Researcher: The target is a bacterial esterase with this sequence: MGKRLAEPVSSERARELRVVGKYRVLFGDCDPMRVMYYGNYFRLFEVGRAELFRQHGHAFVHYIAQGLYLAVIEAQCRYLRPALYDDELEILAGFSEMSGARLRIDYLVRKSGGERVATGFTWHAVVNEQGRPVRLPQELRALLRHLLPASVAEGEDASD

The starting design is a 91-residue minibinder: GEEVLFQNEDLRLIRLEKDPGELNVYLFAITKREPPVTEAQFNAAGEYLAENYFVVLFDIYGRLFLWVESEEEVPEAELKRDYDRVLAIIQ

Predicted complex (target, then binder):
Amino acid sequence: MGKRLAEPVSSERARELRVVGKYRVLFGDCDPMRVMYYGNYFRLFEVGRAELFRQHGHAFVHYIAQGLYLAVIEAQCRYLRPALYDDELEILAGFSEMSGARLRIDYLVRKSGGERVATGFTWHAVVNEQGRPVRLPQELRALLRHLLPASVAEGEDASD
Amino acid sequence: GEEVLFQNEDLRLIRLEKDPGELNVYLFAITKREPPVTEAQFNAAGEYLAENYFVVLFDIYGRLFLWVESEEEVPEAELKRDYDRVLAIIQ
């Protein structure tokens, strides 16, 4: 039952993700090397996550109004190529795994021509206003079951 | 929605409200303390509970929880034994 290392987003998984948003790199997004500052990719992941929920009809802002939150407990970003001022980026995202009150979302950021810029994931704990783990609402759990593969983590054949 | 079944200064056991057809969920909430509960103690509590339940361990900014799922409602006497055992492990 100890904590296991989360797997990176594989090249095969990245091909499965869908575009959920676009972003034009701003002057203020860039660092002294004239490339998008590495920390901004987590903000782009947030854009993708919000749009992923919204485009499936379950905009997460409505759940926040009910006191439900996704606390980020782990995040990873791998930087494949720089993004430059005025590049148009596509943000791709997909639900990857759900177990109890844990939810994983995978991301790909690429240039509009298809060149991959960054991949990553976030693991979330579903929590209430007091920061305690809680159930997802039934309709949201049903959506996730439809969108996820069977609840099998990392290829294990038994309970994960 | 939630019912506190057992608690003391170190550990709280909470039953989460559920809709019909959902699994029963029992949440062990470990109190922050000095010295803190070690990773070994936390893992040992999880291993004990996993003998009979599906268990998810949470570490949310140092706040430790054991999320326990059961298809059937667990009798209070059994939950009390589990509570006491987890408490013993983390002390």

Where do they meet?

Modeller: Mainly along the target's Q130 to R135 loop and the neighbouring stretches A71 to I73, S99 to R102 and A125. The binder lays its strands and adjoining loops against this surface. Every structure and binding outcome here comes from computation, not experiment.

Researcher: Does R63S/F65L/E69V raise, lower or preserve binding?

Modeller: It lowers predicted binding sharply. In the starting binder's fifth strand, R63 hydrogen-bonds to the backbone of target Q130, F65 rests against target R132 and P133, and E69 grazes target G100. The candidate cannot be placed reliably, so its contacts are unknown and no single substitution can be blamed.

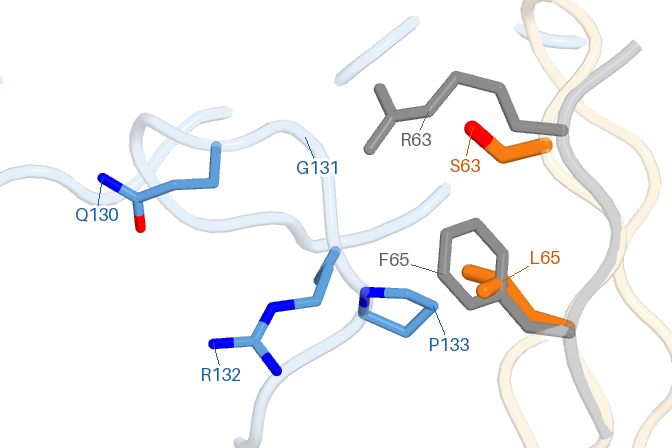
F65L and R63S are overlaid on the starting pose near target Q130 to P133, with old side chains gray, new ones orange and target residues blue. Only one of the repeated predictions is pictured each time, with dashes for its possible hydrogen bonds; a bond that most other predictions lack is treated as absent in the text.

Researcher: Is V25E/R63K/F65V an upgrade or a downgrade?

Modeller: A predicted downgrade. Binder E25 replaces packing against target R135 with a salt bridge, while binder E22 loses its own bridge to that arginine. K63 gives up the hydrogen bond to target Q130, and V65 reaches target P133 but no longer R132. The losses may outweigh the gains, and the start remains the current lead.

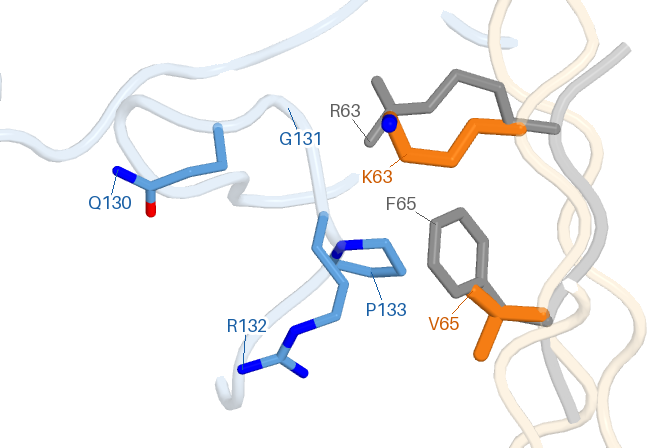
R63K and F65V are shown with target Q130 to P133.

Researcher: Will L23M let the binder engage more strongly?

Modeller: No, about as strongly in the model. This binder loop residue hydrogen-bonds to target R135 through its backbone, which methionine does too.

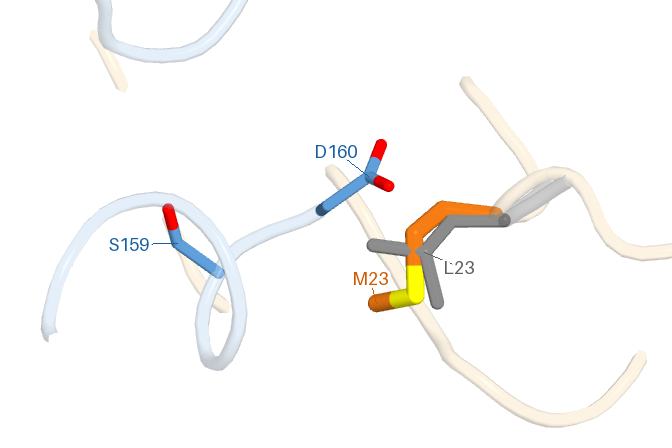
L23M is shown with target S159 and D160.

Researcher: Does F65Y bring stronger binding than the current lead's?

Modeller: No, predicted binding roughly matches it. Tyrosine keeps an aromatic ring against target R132 and P133, and its hydroxyl finds no evident partner.

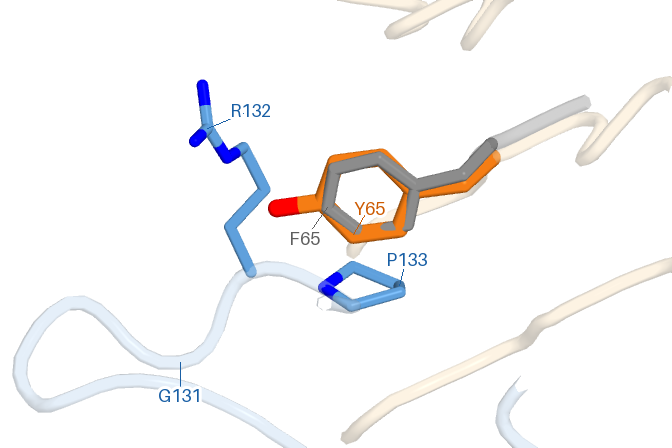
F65Y appears beside target G131, R132 and P133.

Researcher: Does the A50M candidate hold on more tightly?

Modeller: Seemingly not; its modelled grip stays similar. A50, in the binder's first helix, touches target M1, whereas methionine makes no lasting contact. That contact appears to matter little.

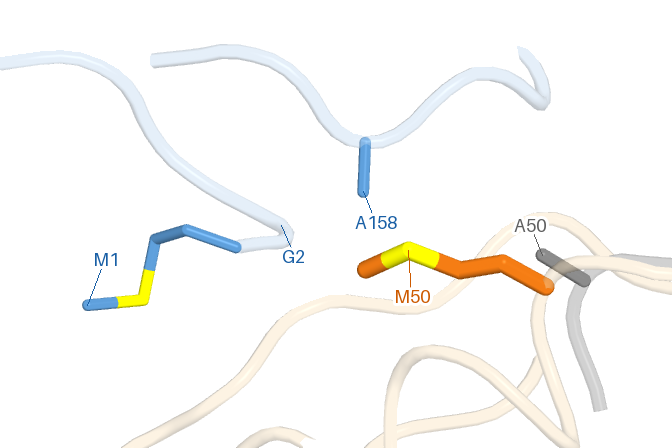
A50M is shown with target M1, G2 and A158.

Researcher: Which word fits binding with E47W, stronger or weaker?

Modeller: Neither; it is predicted to be about equal. On the same helix, tryptophan settles against target M1, which glutamate only brushed. Extra contact there seems to add little, and the current lead is still the start.

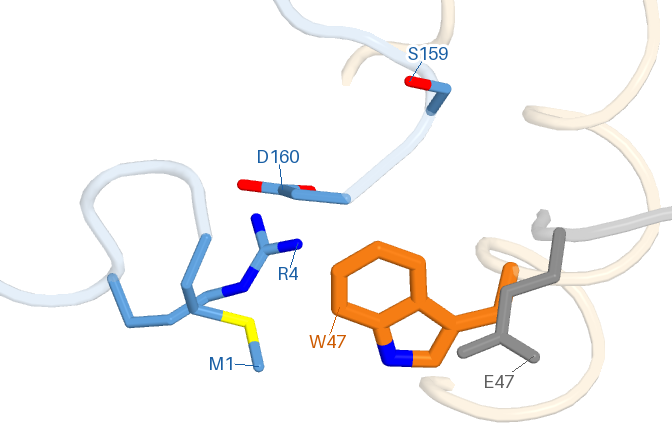
E47W is shown with target M1, R4, S159 and D160.

Researcher: Does F58L raise, lower or preserve binding?

Modeller: It raises predicted binding. F58, in the binder's fourth strand, contacts target A101, R102, A125 and P133. Leucine keeps only R102 and P133, while binder L27 gains contact with target R132. A smaller hydrophobic side chain may let the strands seat better, though the contacts alone don't establish that. This becomes the current lead.

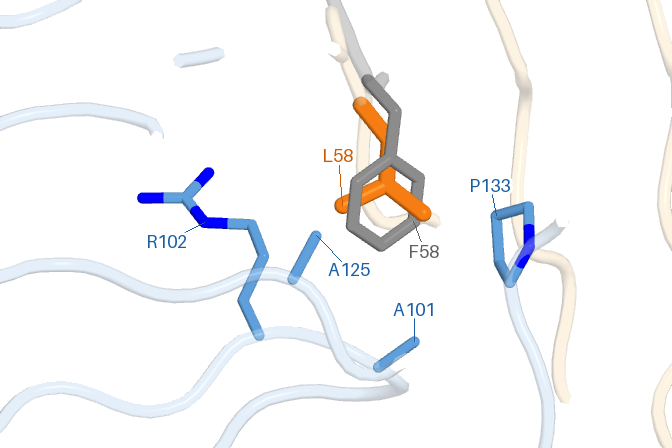
F58L appears among target A101, R102, A125 and P133.

Researcher: On that background, is F65I an upgrade or a downgrade?

Modeller: A large predicted downgrade. Isoleucine keeps target P133 but loses R132, and binder L27 comes off P133. This lone substitution suggests that hydrophobicity is not enough at position 65. A flat aromatic ring can lie against both arginine and proline in a way a short, branched chain probably cannot.

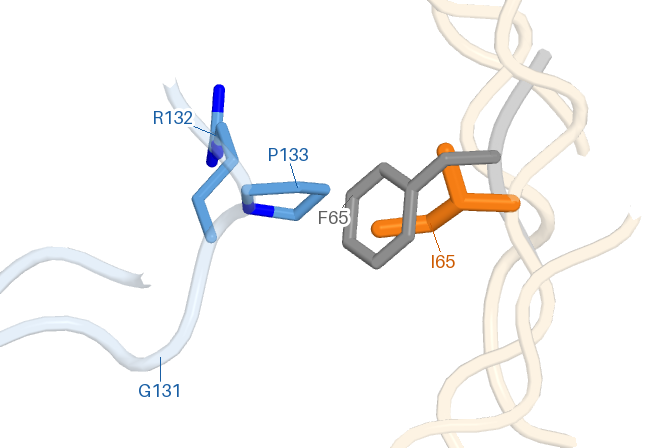
F65I is shown with target G131, R132 and P133.

Researcher: Will E17Q make the binder engage more strongly?

Modeller: No, it is expected to engage about as strongly. Either residue bonds to target R135 through the binder's loop backbone. Binder E22 loses its salt bridge to target R141, at no apparent cost.

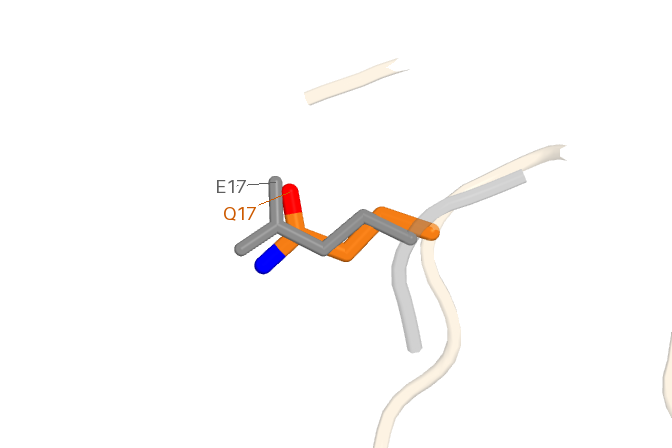
E17Q is shown with no target residue close enough to draw.

Researcher: Does L27F/F54N/F65T bring about stronger binding?

Modeller: No, predicted binding weakens greatly, and the pose shifts. Binder L27 lay against target R132 and P133, but phenylalanine only skims P133. N54 loses F54's faint contact with target S99 and G100, and T65 loses target R132. That fits a need for the ring at 65, although the three effects cannot be separated.

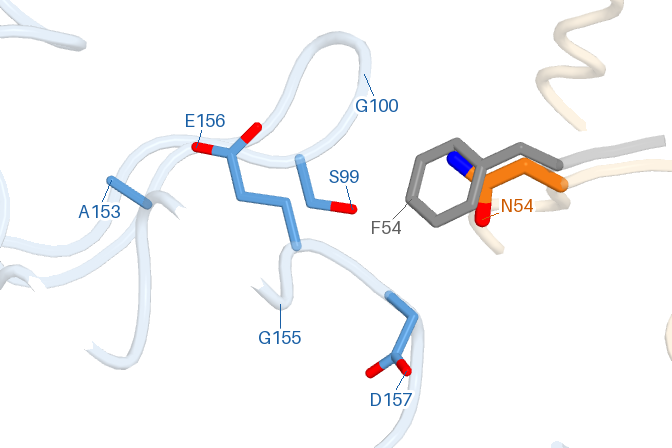
F54N is shown with target residues including S99 and G100.

Researcher: Does the V56E candidate hold the target more tightly?

Modeller: Seemingly yes, by the prediction. Valine, in the binder's fourth strand, simply leaned on target R102. Glutamate forms a salt bridge with it, hydrogen-bonds to target S99 and the A101 backbone, and contacts G100. The carboxylate probably suits this patch because it offers both positive charge and hydrogen-bond donors. V56E joins F58L in the current lead.

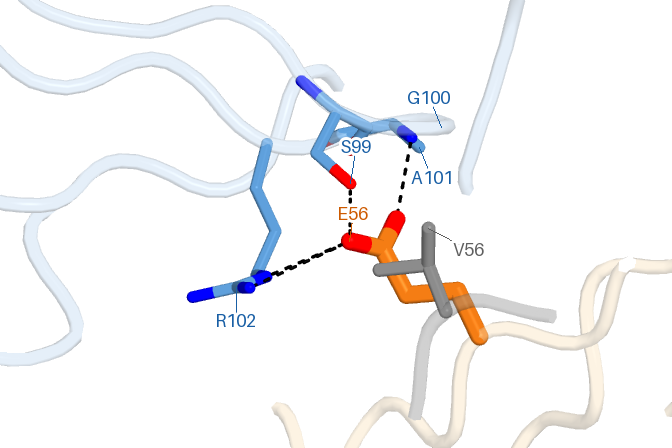
V56E appears beside target S99, G100, A101 and R102.

Researcher: Stronger or weaker with E22D?

Modeller: Neither; computed binding is about equal. The shorter acid in this binder loop still pairs with target R135 and R141, so either length seems to serve.

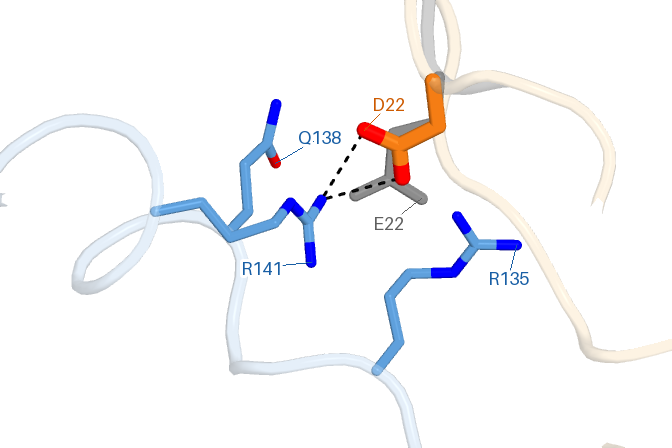
E22D is shown with target R135, Q138 and R141.

Researcher: Does E17M raise, lower or preserve binding?

Modeller: It preserves predicted binding. The backbone hydrogen bond to target R135 survives, as it did with glutamine. Binder R12 comes close to the like-charged target R132, without an evident penalty.

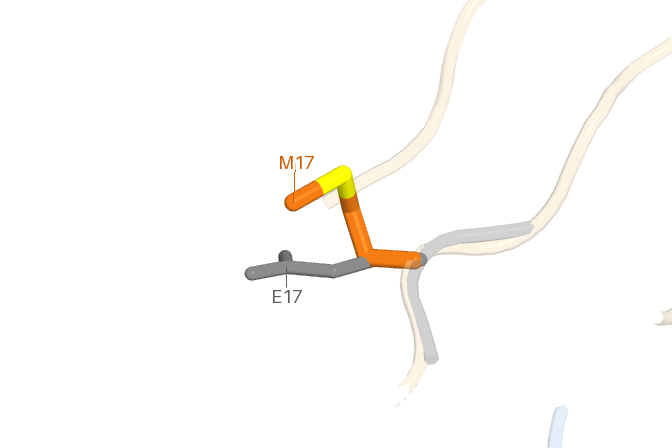
E17M is shown with no target residue within drawing range.

Researcher: Is E2D/P20E/R63Q an upgrade or a downgrade?

Modeller: A predicted upgrade. Binder D2 keeps the salt bridge to target R132, and loop residue E20 just reaches target Q138, where proline had no stable contact. Q63 loses arginine's hydrogen bond and only brushes target Q130 and G131. These contacts don't explain the gain. A more negative binder may suit this arginine-rich site, but no substitution can be credited alone. All three enter the current lead.

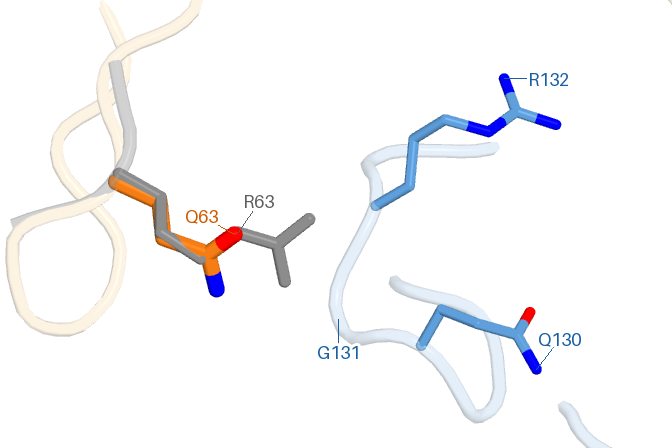
R63Q appears beside target Q130, G131 and R132.

Researcher: Will F65Y let this version engage more strongly?

Modeller: No, about as strongly, according to the prediction. Tyrosine again covers target R132 and P133 as phenylalanine does, and F65 stays.

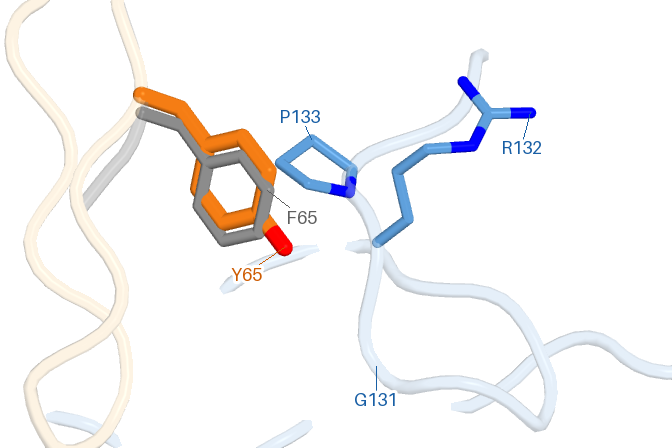
F65Y is shown with target G131, R132 and P133.

Researcher: Which design comes out best overall?

Modeller: The one carrying E2D/P20E/V56E/F58L/R63Q. Its predicted binding is far better than the start's, and its interface is modelled with confidence. Its sequence is: GDEVLFQNEDLRLIRLEKDEGELNVYLFAITKREPPVTEAQFNAAGEYLAENYFVELLDIYGQLFLWVESEEEVPEAELKRDYDRVLAIIQ

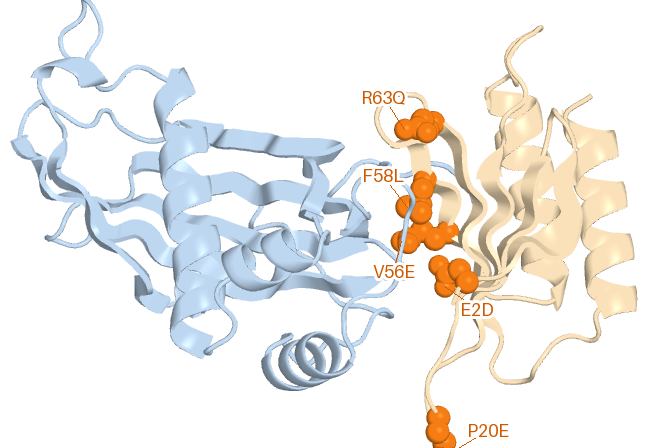
The whole final complex shows the target in pale blue and the binder in pale orange, with side chains that differ from the start as orange spheres.

Researcher: What does this target want from a binder?

Modeller: The predictions favor a hydrophobic cluster around target P133, built from binder L27, L58, I60, F65 and W67. Position 65 does best with an aromatic ring, phenylalanine or tyrosine, that also covers target R132, while 58 prefers leucine to phenylalanine. The roles of I60 and W67 are inferred from contacts alone, as is that of binder Y61, which bonds to the backbone of target V72.

Around that cluster, they favor acids facing the target's arginines: glutamate at 56 for R102 and the adjacent donors, an acid at 2 for R132, and either acid at 22 for R135. Binder positions 17 and 23 hold target R135 through their backbones and tolerate the side chains tried, and 63 need not be arginine.

Larger side chains at 47 or 50, near target M1, bring no predicted benefit. The main thing to avoid is a smaller, non-aromatic residue at 65, since every candidate carrying one is predicted to bind worse.